# Nanobody design review: Meiotic nuclear division protein 1

The target is Meiotic nuclear division protein 1 from Pucciniales.

Target sequence: MSKRAGVSAEEKLTRMIDFFHASNDFFSIKDLMKLVPRATGIVSQSVEDTLKNLIDDGLVKLEKVGSINLYWSFTSEQSVNINKAIKKQNEEFEKFKLQKSELEDAIELERIDRVESVERQVGLQDLLELKSSIKSLQEELETLHAIDPARIEEKEKECQLFKTGAENWTENLSILAKHCKDQFMMDEVTFCREFGLEIGYEDSIQ

Starting nanobody, numbered sequentially rather than by an antibody scheme: QVQLVESGGGLVQVGGSLRLSCVVSGSFNRFLIVGWYRQAPGKRREMVADINLFGFKDYAGSVKGRFTISRDNAKKTSYLQMNNVKPEDTGVYYCRLELIPDYWGQGTQVTVSS

Here is the predicted structure of the unmutated complex.
């Protein structure tokens, strides 16, 4: 009988806001049409109108990200916790970025040392004869097993893992930056400063 | 990332009682809609009960009045109290957390014997 008496328009608004705050997440309209009736008892036909009223009242935020619209609403406490998590993740990202740079430098230094060592040996022996075929054989041997092939491969695997992780992080940060821009009126410079990012952070990962 | 662990299954006599538990773990507390489903051998998985964010409960007709679903949001746990069990209640009971995507537990066996 309570559902036949209907959920008042005010109760629908309250329940939908509580849904957003309990979920602490971003949603597409498809997500909301699936979850809100099940979670709140609001009939499917009322979801879009109720959502529109909350957006018009400024209680729910709407942002287009790519080809889809995302909807969210966070309490003041949730917003603080999200900002703390973003800050912590940005700190970890900068640590990984530094580690990547240090590993890339170490790889380059080892390749330089390897080339100089080979050149010294070849240079001393080249004074005796033509030796391009000797270099070809040595290069072939070293590409198979010689000076630290497992070490070079291991460092390359580490760089790929960091690059993949950084790319995922960058995608997440781009989504959050757009939401922070609209929700907190935060421009890109302020976002980067508040979260410890360099402007153009997406470009630095390529 | 989100993991559901059912417990409390086992052997129970006809007319007896059993209490199932489902603990949800994960990095976020998105404990929105939790439900219990069951599957008897050779049959499709069927809904038994669910409970939404606001405590509204829904039951399959076959268990209404005998089973009670509840939730403890602080423990991220759902309970299914099974009273006056019948042989047709035998099956594997699964916990479902409705999210995007849905999450399911591994199941716990309930066997009703005479």
């Amino acid at each position: 009988m309570s559902k036949r008496a209907g959920v008042s328009a005010e109760e629908k608004l309250t329940r939908m806001i509580d849904f957003f705050h309990a979920s602490n997440d971003f949603f597409s309209i498809k997500d909301l049409m699936k979850l809100v009736p099940r979670a709140t008892g609001i009939v499917s036909q009322s979801v879009e109108d109720t959502l529109k009223n909350l957006i018009d009242d400024g209680l729910v935020k709407l942002e287009k990200v790519g080809s889809i619209n995302l909807y969210w609403s966070f309490t003041s406490e949730q917003s603080v916790n999200i900002n703390k998590a973003i800050k912590k993740q940005n700190e970890e990202f900068e640590k990984f970025k530094l580690q990547k740079s240090e590993l890339e430098d170490a790889i380059e230094l080892e390749r330089i040392d390897r080339v100089e060592s080979v050149e010294r040996q070849v240079g001393l022996q080249d004074l005796l004869e033509l030796k391009s075929s000797i270099k070809s054989l040595q290069e072939e041997l070293e590409t198979l097993h010689a000076i630290d092939p497992a070490r070079i491969e291991e460092k390359e695997k580490e760089c790929q893992l960091f690059k993949t992780g950084a790319e995922n992080w960058t995608e997440n940060l781009s989504i959050l930056a757009k939401h922070c821009k609209d929700q907190f009126m935060m421009d890109e410079v302020t976002f980067c400063r508040e979260f410890g990012l360099e402007i153009g952070y997406e470009d630095s990962i390529q | 990332q989100v993991q559901l662990v059912e417990s409390g299954g086992g052997l129970v006599q006809v007319g007896g009682s059993l209490r199932l538990s489902c603990v949800v773990s994960g990095s976020f507390n998105r404990f929105l809609i939790v439900g219990w489903y069951r599957q008897a051998p050779g049959k499709r998985r069927e809904m038994v009960a669910d409970i939404n964010l606001f405590g509204f409960k829904d039951y399959a007709g076959s268990v209404k009045g005998r089973f009670t679903i509840s939730r403890d949001n602080a423990k991220k746990t759902s309970y299914l109290q099974m009273n006056n069990v019948k042989p047709e209640d035998t099956g594997v009971y699964y916990c479902r957390l409705e999210l995007i995507p849905d999450y399911w537990g591994q199941g716990t066996q309930v066997t009703v014997s005479s």

All complexes here are modeled, and the binding outcomes drawn from them are predictions, not measurements.

## 1. F54Y + D102M

The predicted effect of F54Y + D102M is negative. In the starting binder, F54 in CDR2 rests against target R15, D18, A39 and T40, while D102 in CDR3 forms a salt bridge with target K34. The candidate cannot be placed reliably, so its contacts offer no explanation. The added hydroxyl or the lost charge could be responsible. The starting design remains the running best.

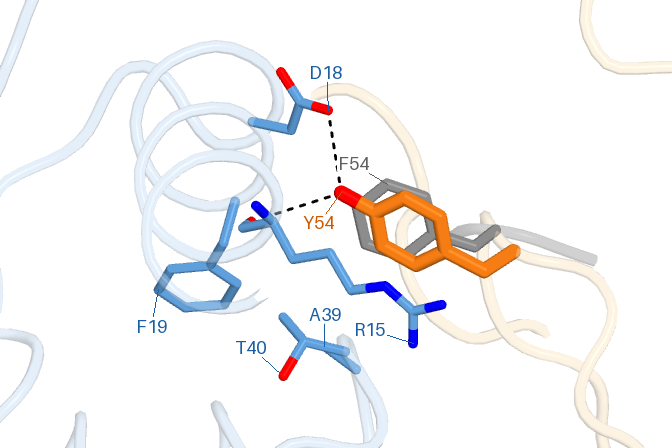
F54Y beside target R15, D18, A39 and T40, with the old side chain gray, the new one orange and target residues blue. Throughout, dashed lines are the polar contacts of just the one model drawn; a bond that most other predictions lack is treated as absent in the text.

## 2. F56E

F56E has a strongly positive predicted effect. This CDR2 position trades aromatic packing against target R15 for a salt bridge with it. A carboxylate complements the arginine's positive charge, which probably explains the gain, even though binder F54 loses contact with target A39. F56E is carried forward.

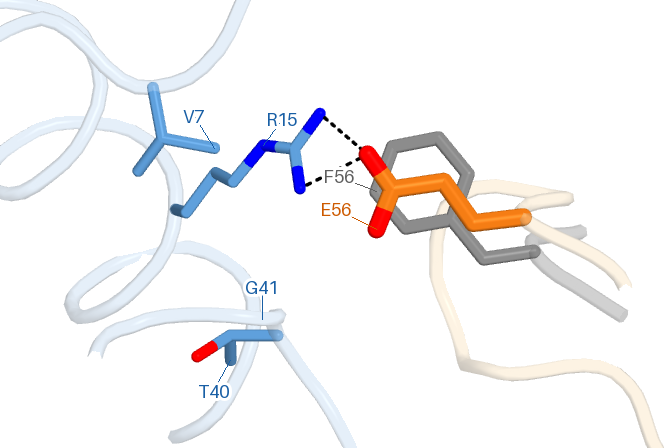
F56E with target V7, R15, T40 and G41.

## 3. I33V + I100K

For I33V + I100K, the predicted effect is positive. In CDR1, the smaller V33 keeps the contacts with target R38 and A39. In CDR3, I100 lies against target D31, K34 and L35, whereas K100 forms a salt bridge with target D31, packs against target F27 and hydrogen-bonds to the target F26 backbone.

Binder R30 also gains hydrogen bonds to the target backbone, while binder L53 loses some packing. Placing a lysine beside an acid is the likeliest benefit, though neither mutation is tested alone. Both join the running best.

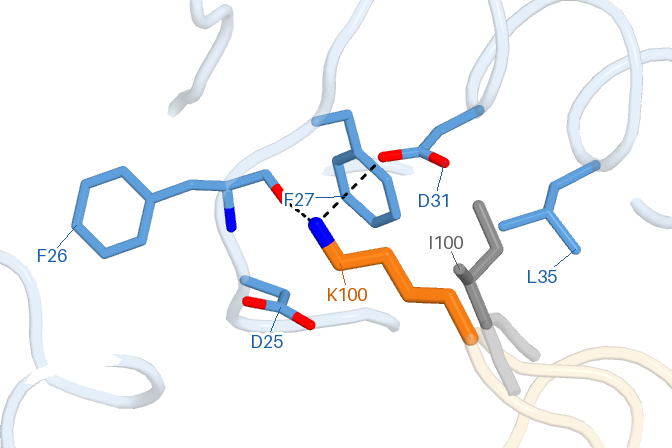
I100K with target F26, F27, D31 and L35, the old binder overlaid on the new pose.

## 4. D58N

D58N is about neutral in its predicted effect. Binder D58 in CDR2 has no lasting contact with the target, and N58 only grazes target R38, so this charge seems to matter little. The running best keeps D58.

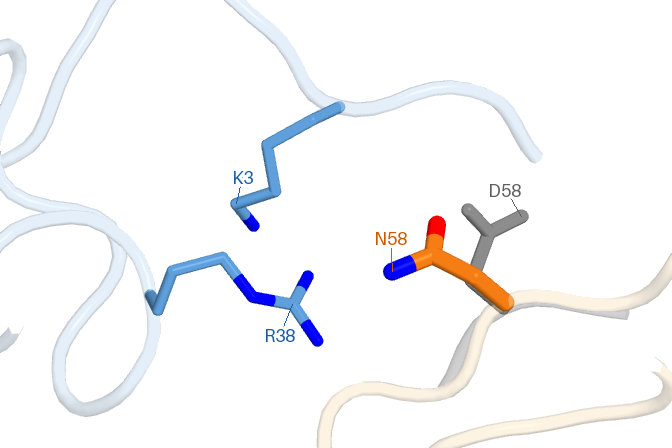
D58N with target K3 and R38.

## 5. R30Y + F54S

R30Y + F54S produces a strongly negative predicted effect. Binder R30 in CDR1 pairs with target D25 and hydrogen-bonds to the backbone of target S23 and N24; tyrosine offers only packing against target A22 and S23. At binder position 54, serine still reaches target R15 but gives up D18 and T40. Lost polar bonds and a smaller packing surface may both contribute, and neither mutation is kept.

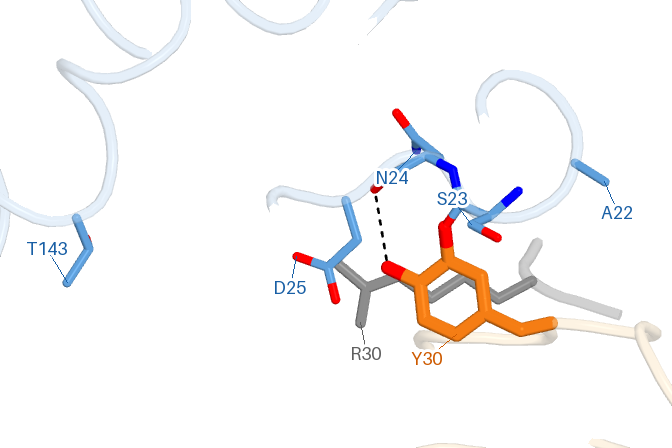
R30Y near target A22, S23, N24 and D25.

## 6. F54M + G55D

With F54M + G55D, the predicted effect is positive. Binder M54 retains packing against target R15 and T40 but leaves D18, and binder position 55 makes no stable contact before or after.

The new contacts appear in CDR1. The binder S27 backbone hydrogen-bonds to target N24, binder F28 meets target S23, and binder N29 bonds to the target H21 backbone. These replace the bonds from binder R30 to target S23 and N24. A flexible methionine or a stiffer turn without glycine may let the binder settle differently. Both mutations are carried forward.

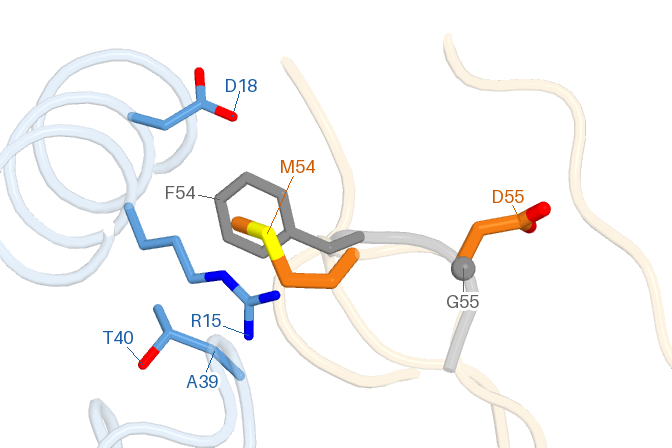
F54M + G55D with target R15, D18, A39 and T40.

## 7. N29Y + M54E

The predicted effect of N29Y + M54E is strongly negative. In the running best, N29 bonds to the backbone of target H21 and A22, and M54 covers target R15 and T40. No dependable pose emerges for the candidate, so any cause is conjecture: tyrosine may crowd CDR1, or glutamate may be repelled by target D18. The pair is dropped.

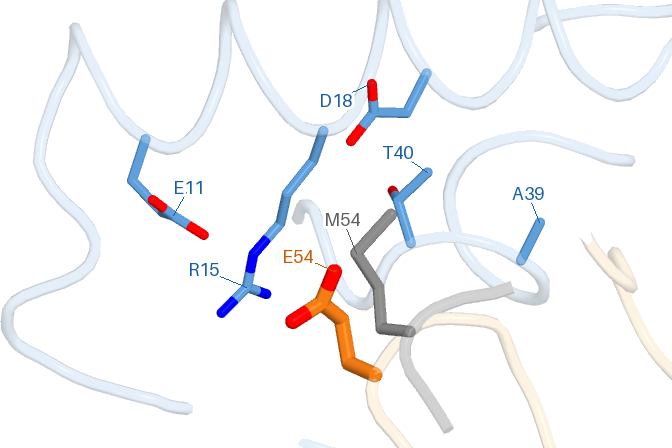
M54E with target E11, R15, D18 and T40.

## 8. D55G + K57T

D55G + K57T has a negative predicted effect. Neither CDR2 position holds a lasting target contact in either design, yet the pose moves. Binder S27, F28 and N29 lose the contacts gained in candidate 6, and binder R30 recovers its earlier bonds. This reversal suggests that D55 indirectly supports the CDR1 arrangement, although K57T prevents a firm attribution. The running best keeps D55 and K57.

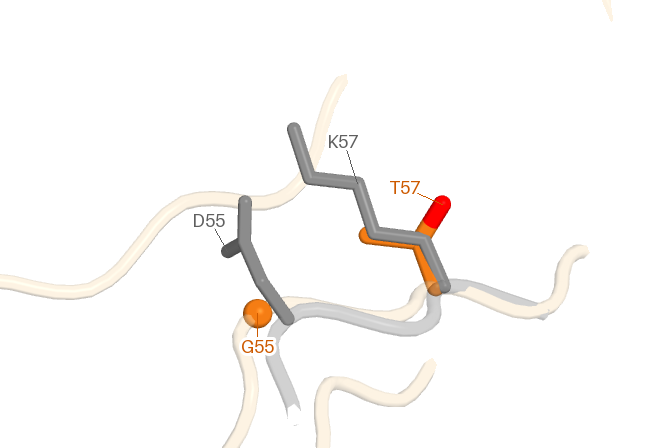
D55G + K57T with the old binder overlaid on the new pose and no target residue near enough to draw.

## 9. L32N + L53G

For L32N + L53G, the predicted effect is negative. Binder L32 in CDR1 packs against target F19, S23 and A39, and binder L53 in CDR2 against target D18, F19, A22 and A39. After mutation, the two positions keep only the backbone hydrogen bond from G53 to target A39. The pose changes and binder F31 moves onto the vacated patch, apparently without making up for two nonpolar side chains. Both leucines stay.

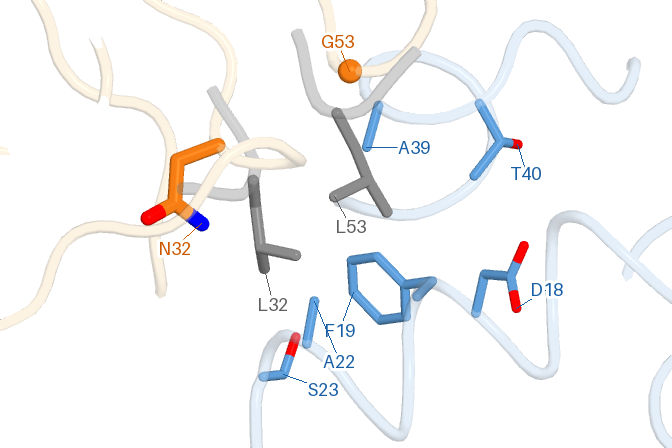
L32N + L53G with target D18, F19, A22, S23 and A39.

## 10. F28S + L53F

F28S + L53F gives a strongly negative predicted effect. Serine at binder position 28 loses the contact with target S23. Binder F53 touches the same residues as leucine but lacks the backbone bond to target A39, and binder S27 and N29 also lose hydrogen bonds. The larger ring may hold the backbones apart, or F28 may be needed to seat CDR1. The running best is unchanged.

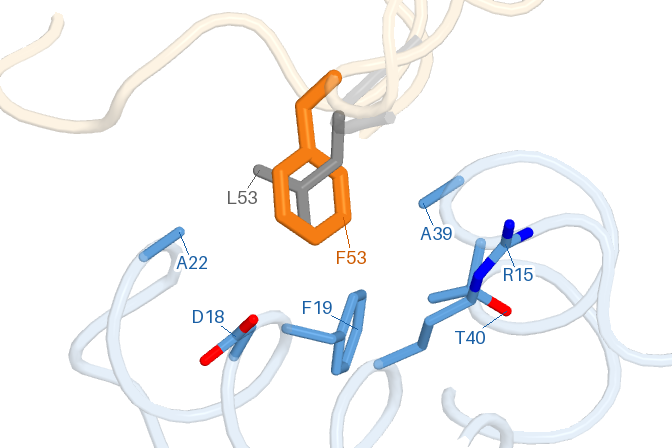
L53F among target D18, F19, A22 and A39.

## 11. F28R + L32A

The predicted effect of F28R + L32A is negative. Binder R28 exchanges packing against target S23 for hydrogen bonds with target N24 and a salt bridge with target D25. Binder A32 loses the leucine's contacts, and binder S27 and N29 lose hydrogen bonds. The added polar contacts seem too little to offset these losses, and neither mutation is adopted.

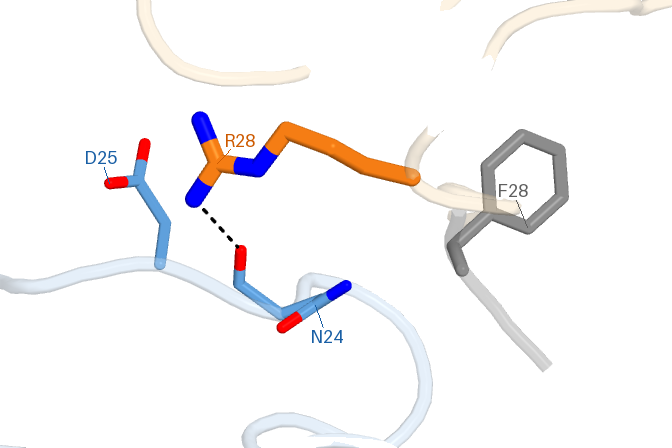
F28R beside target N24 and D25, the old binder overlaid on the new pose.

## 12. L32G + E56S

L32G + E56S is negative in its predicted effect. Glycine has no side chain to lay against target F19, S23 and A39, and serine cannot maintain the salt bridge with target R15. The binder repositions and its CDR1 contacts rearrange. Either loss could explain the result, and the running best retains L32 and E56.

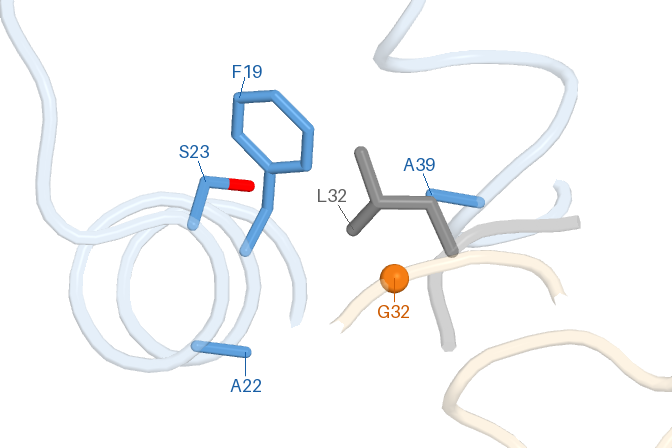
L32G with target F19, A22, S23 and A39.

## 13. L32V + L53Y

With L32V + L53Y, the predicted effect is strongly negative. Binder V32, though nonpolar, makes no stable contact. Binder Y53 leaves target D18, F19 and A22 and loses the backbone bond to target A39, hydrogen-bonding instead to target R15 and the T40 backbone in an altered pose. Valine may be too short and tyrosine too bulky for the patch the leucines share. The candidate is set aside.

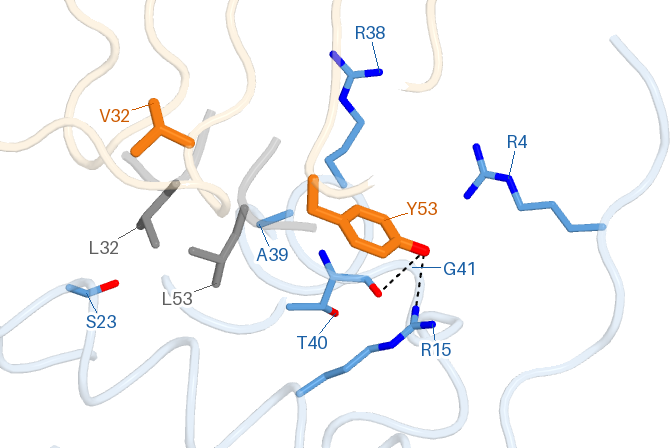
L32V + L53Y with target R15, S23, R38, A39 and T40.

## 14. N29V + E98W

N29V + E98W yields a negative predicted effect. Binder V29 merely brushes target A22, S23 and N24, without the asparagine's hydrogen bonds. In CDR3, W98 lies against target R38 where E98 forms a salt bridge. Both mutations remove polar pairings, which plausibly explains the decline, and neither is kept.

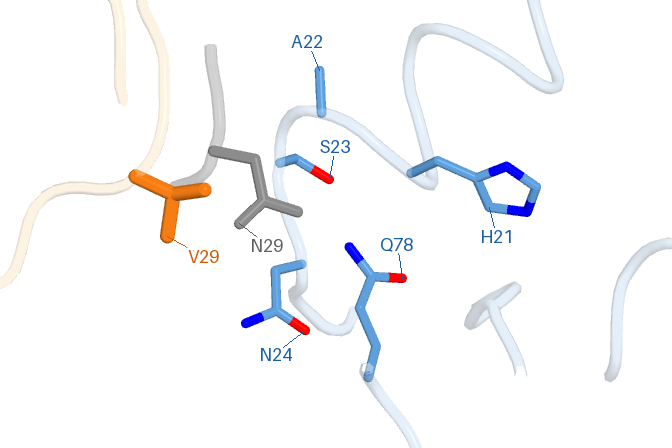
N29V near target H21, A22, S23 and N24.

## 15. N52W

N52W has a strongly negative predicted effect. Binder N52 in CDR2 hydrogen-bonds to the backbone of target R38 and A39, while tryptophan only skims these residues and target G41. Binder L53 also loses contact with target D18. The end of this target helix appears to suit a compact amide far better than a large ring, and N52 stays.

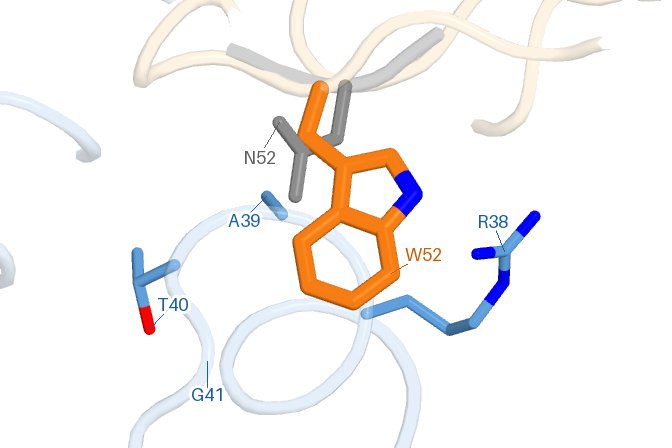
N52W with target R38, A39, T40 and G41.

## Final design

The best design overall is candidate 6, which carries I33V + F54M + G55D + F56E + I100K. The predicted effect relative to the start is strongly positive, and the interface is modeled with confidence.

Final sequence: QVQLVESGGGLVQVGGSLRLSCVVSGSFNRFLVVGWYRQAPGKRREMVADINLMDEKDYAGSVKGRFTISRDNAKKTSYLQMNNVKPEDTGVYYCRLELKPDYWGQGTQVTVSS

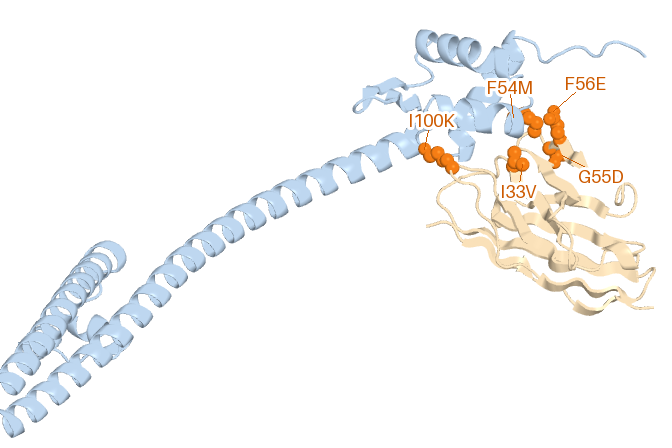
The final complex, with the target pale blue, the binder pale orange and side chains that differ from the start as orange spheres.

## What this target wants

The predictions favor a nonpolar center surrounded by complementary charges. Binder L32 and L53 cover the patch around target F19 and A39, flanked by binder V33 and M54. Binder acids meet the target's bases: E56 pairs with R15, D50 and E98 with R38, and D102 with K34. Binder K100 and R30 pair with target D31 and D18, respectively. Of these charges, only E56 has its benefit isolated by a single mutation.

The models also favor small amides at binder positions 52 and 29 that hydrogen-bond to the target backbone, with the firmer evidence for N52. Binder F28 and D55 may help maintain the CDR1 arrangement.

The predictions argue against bulk at binder position 52. Paired mutations, where blame is less certain, also caution against shortening L32, putting glycine or an aromatic at 53, making 54 polar, or giving up salt bridges. New contacts are a poor guide when they come at the cost of leucine packing or backbone hydrogen bonds.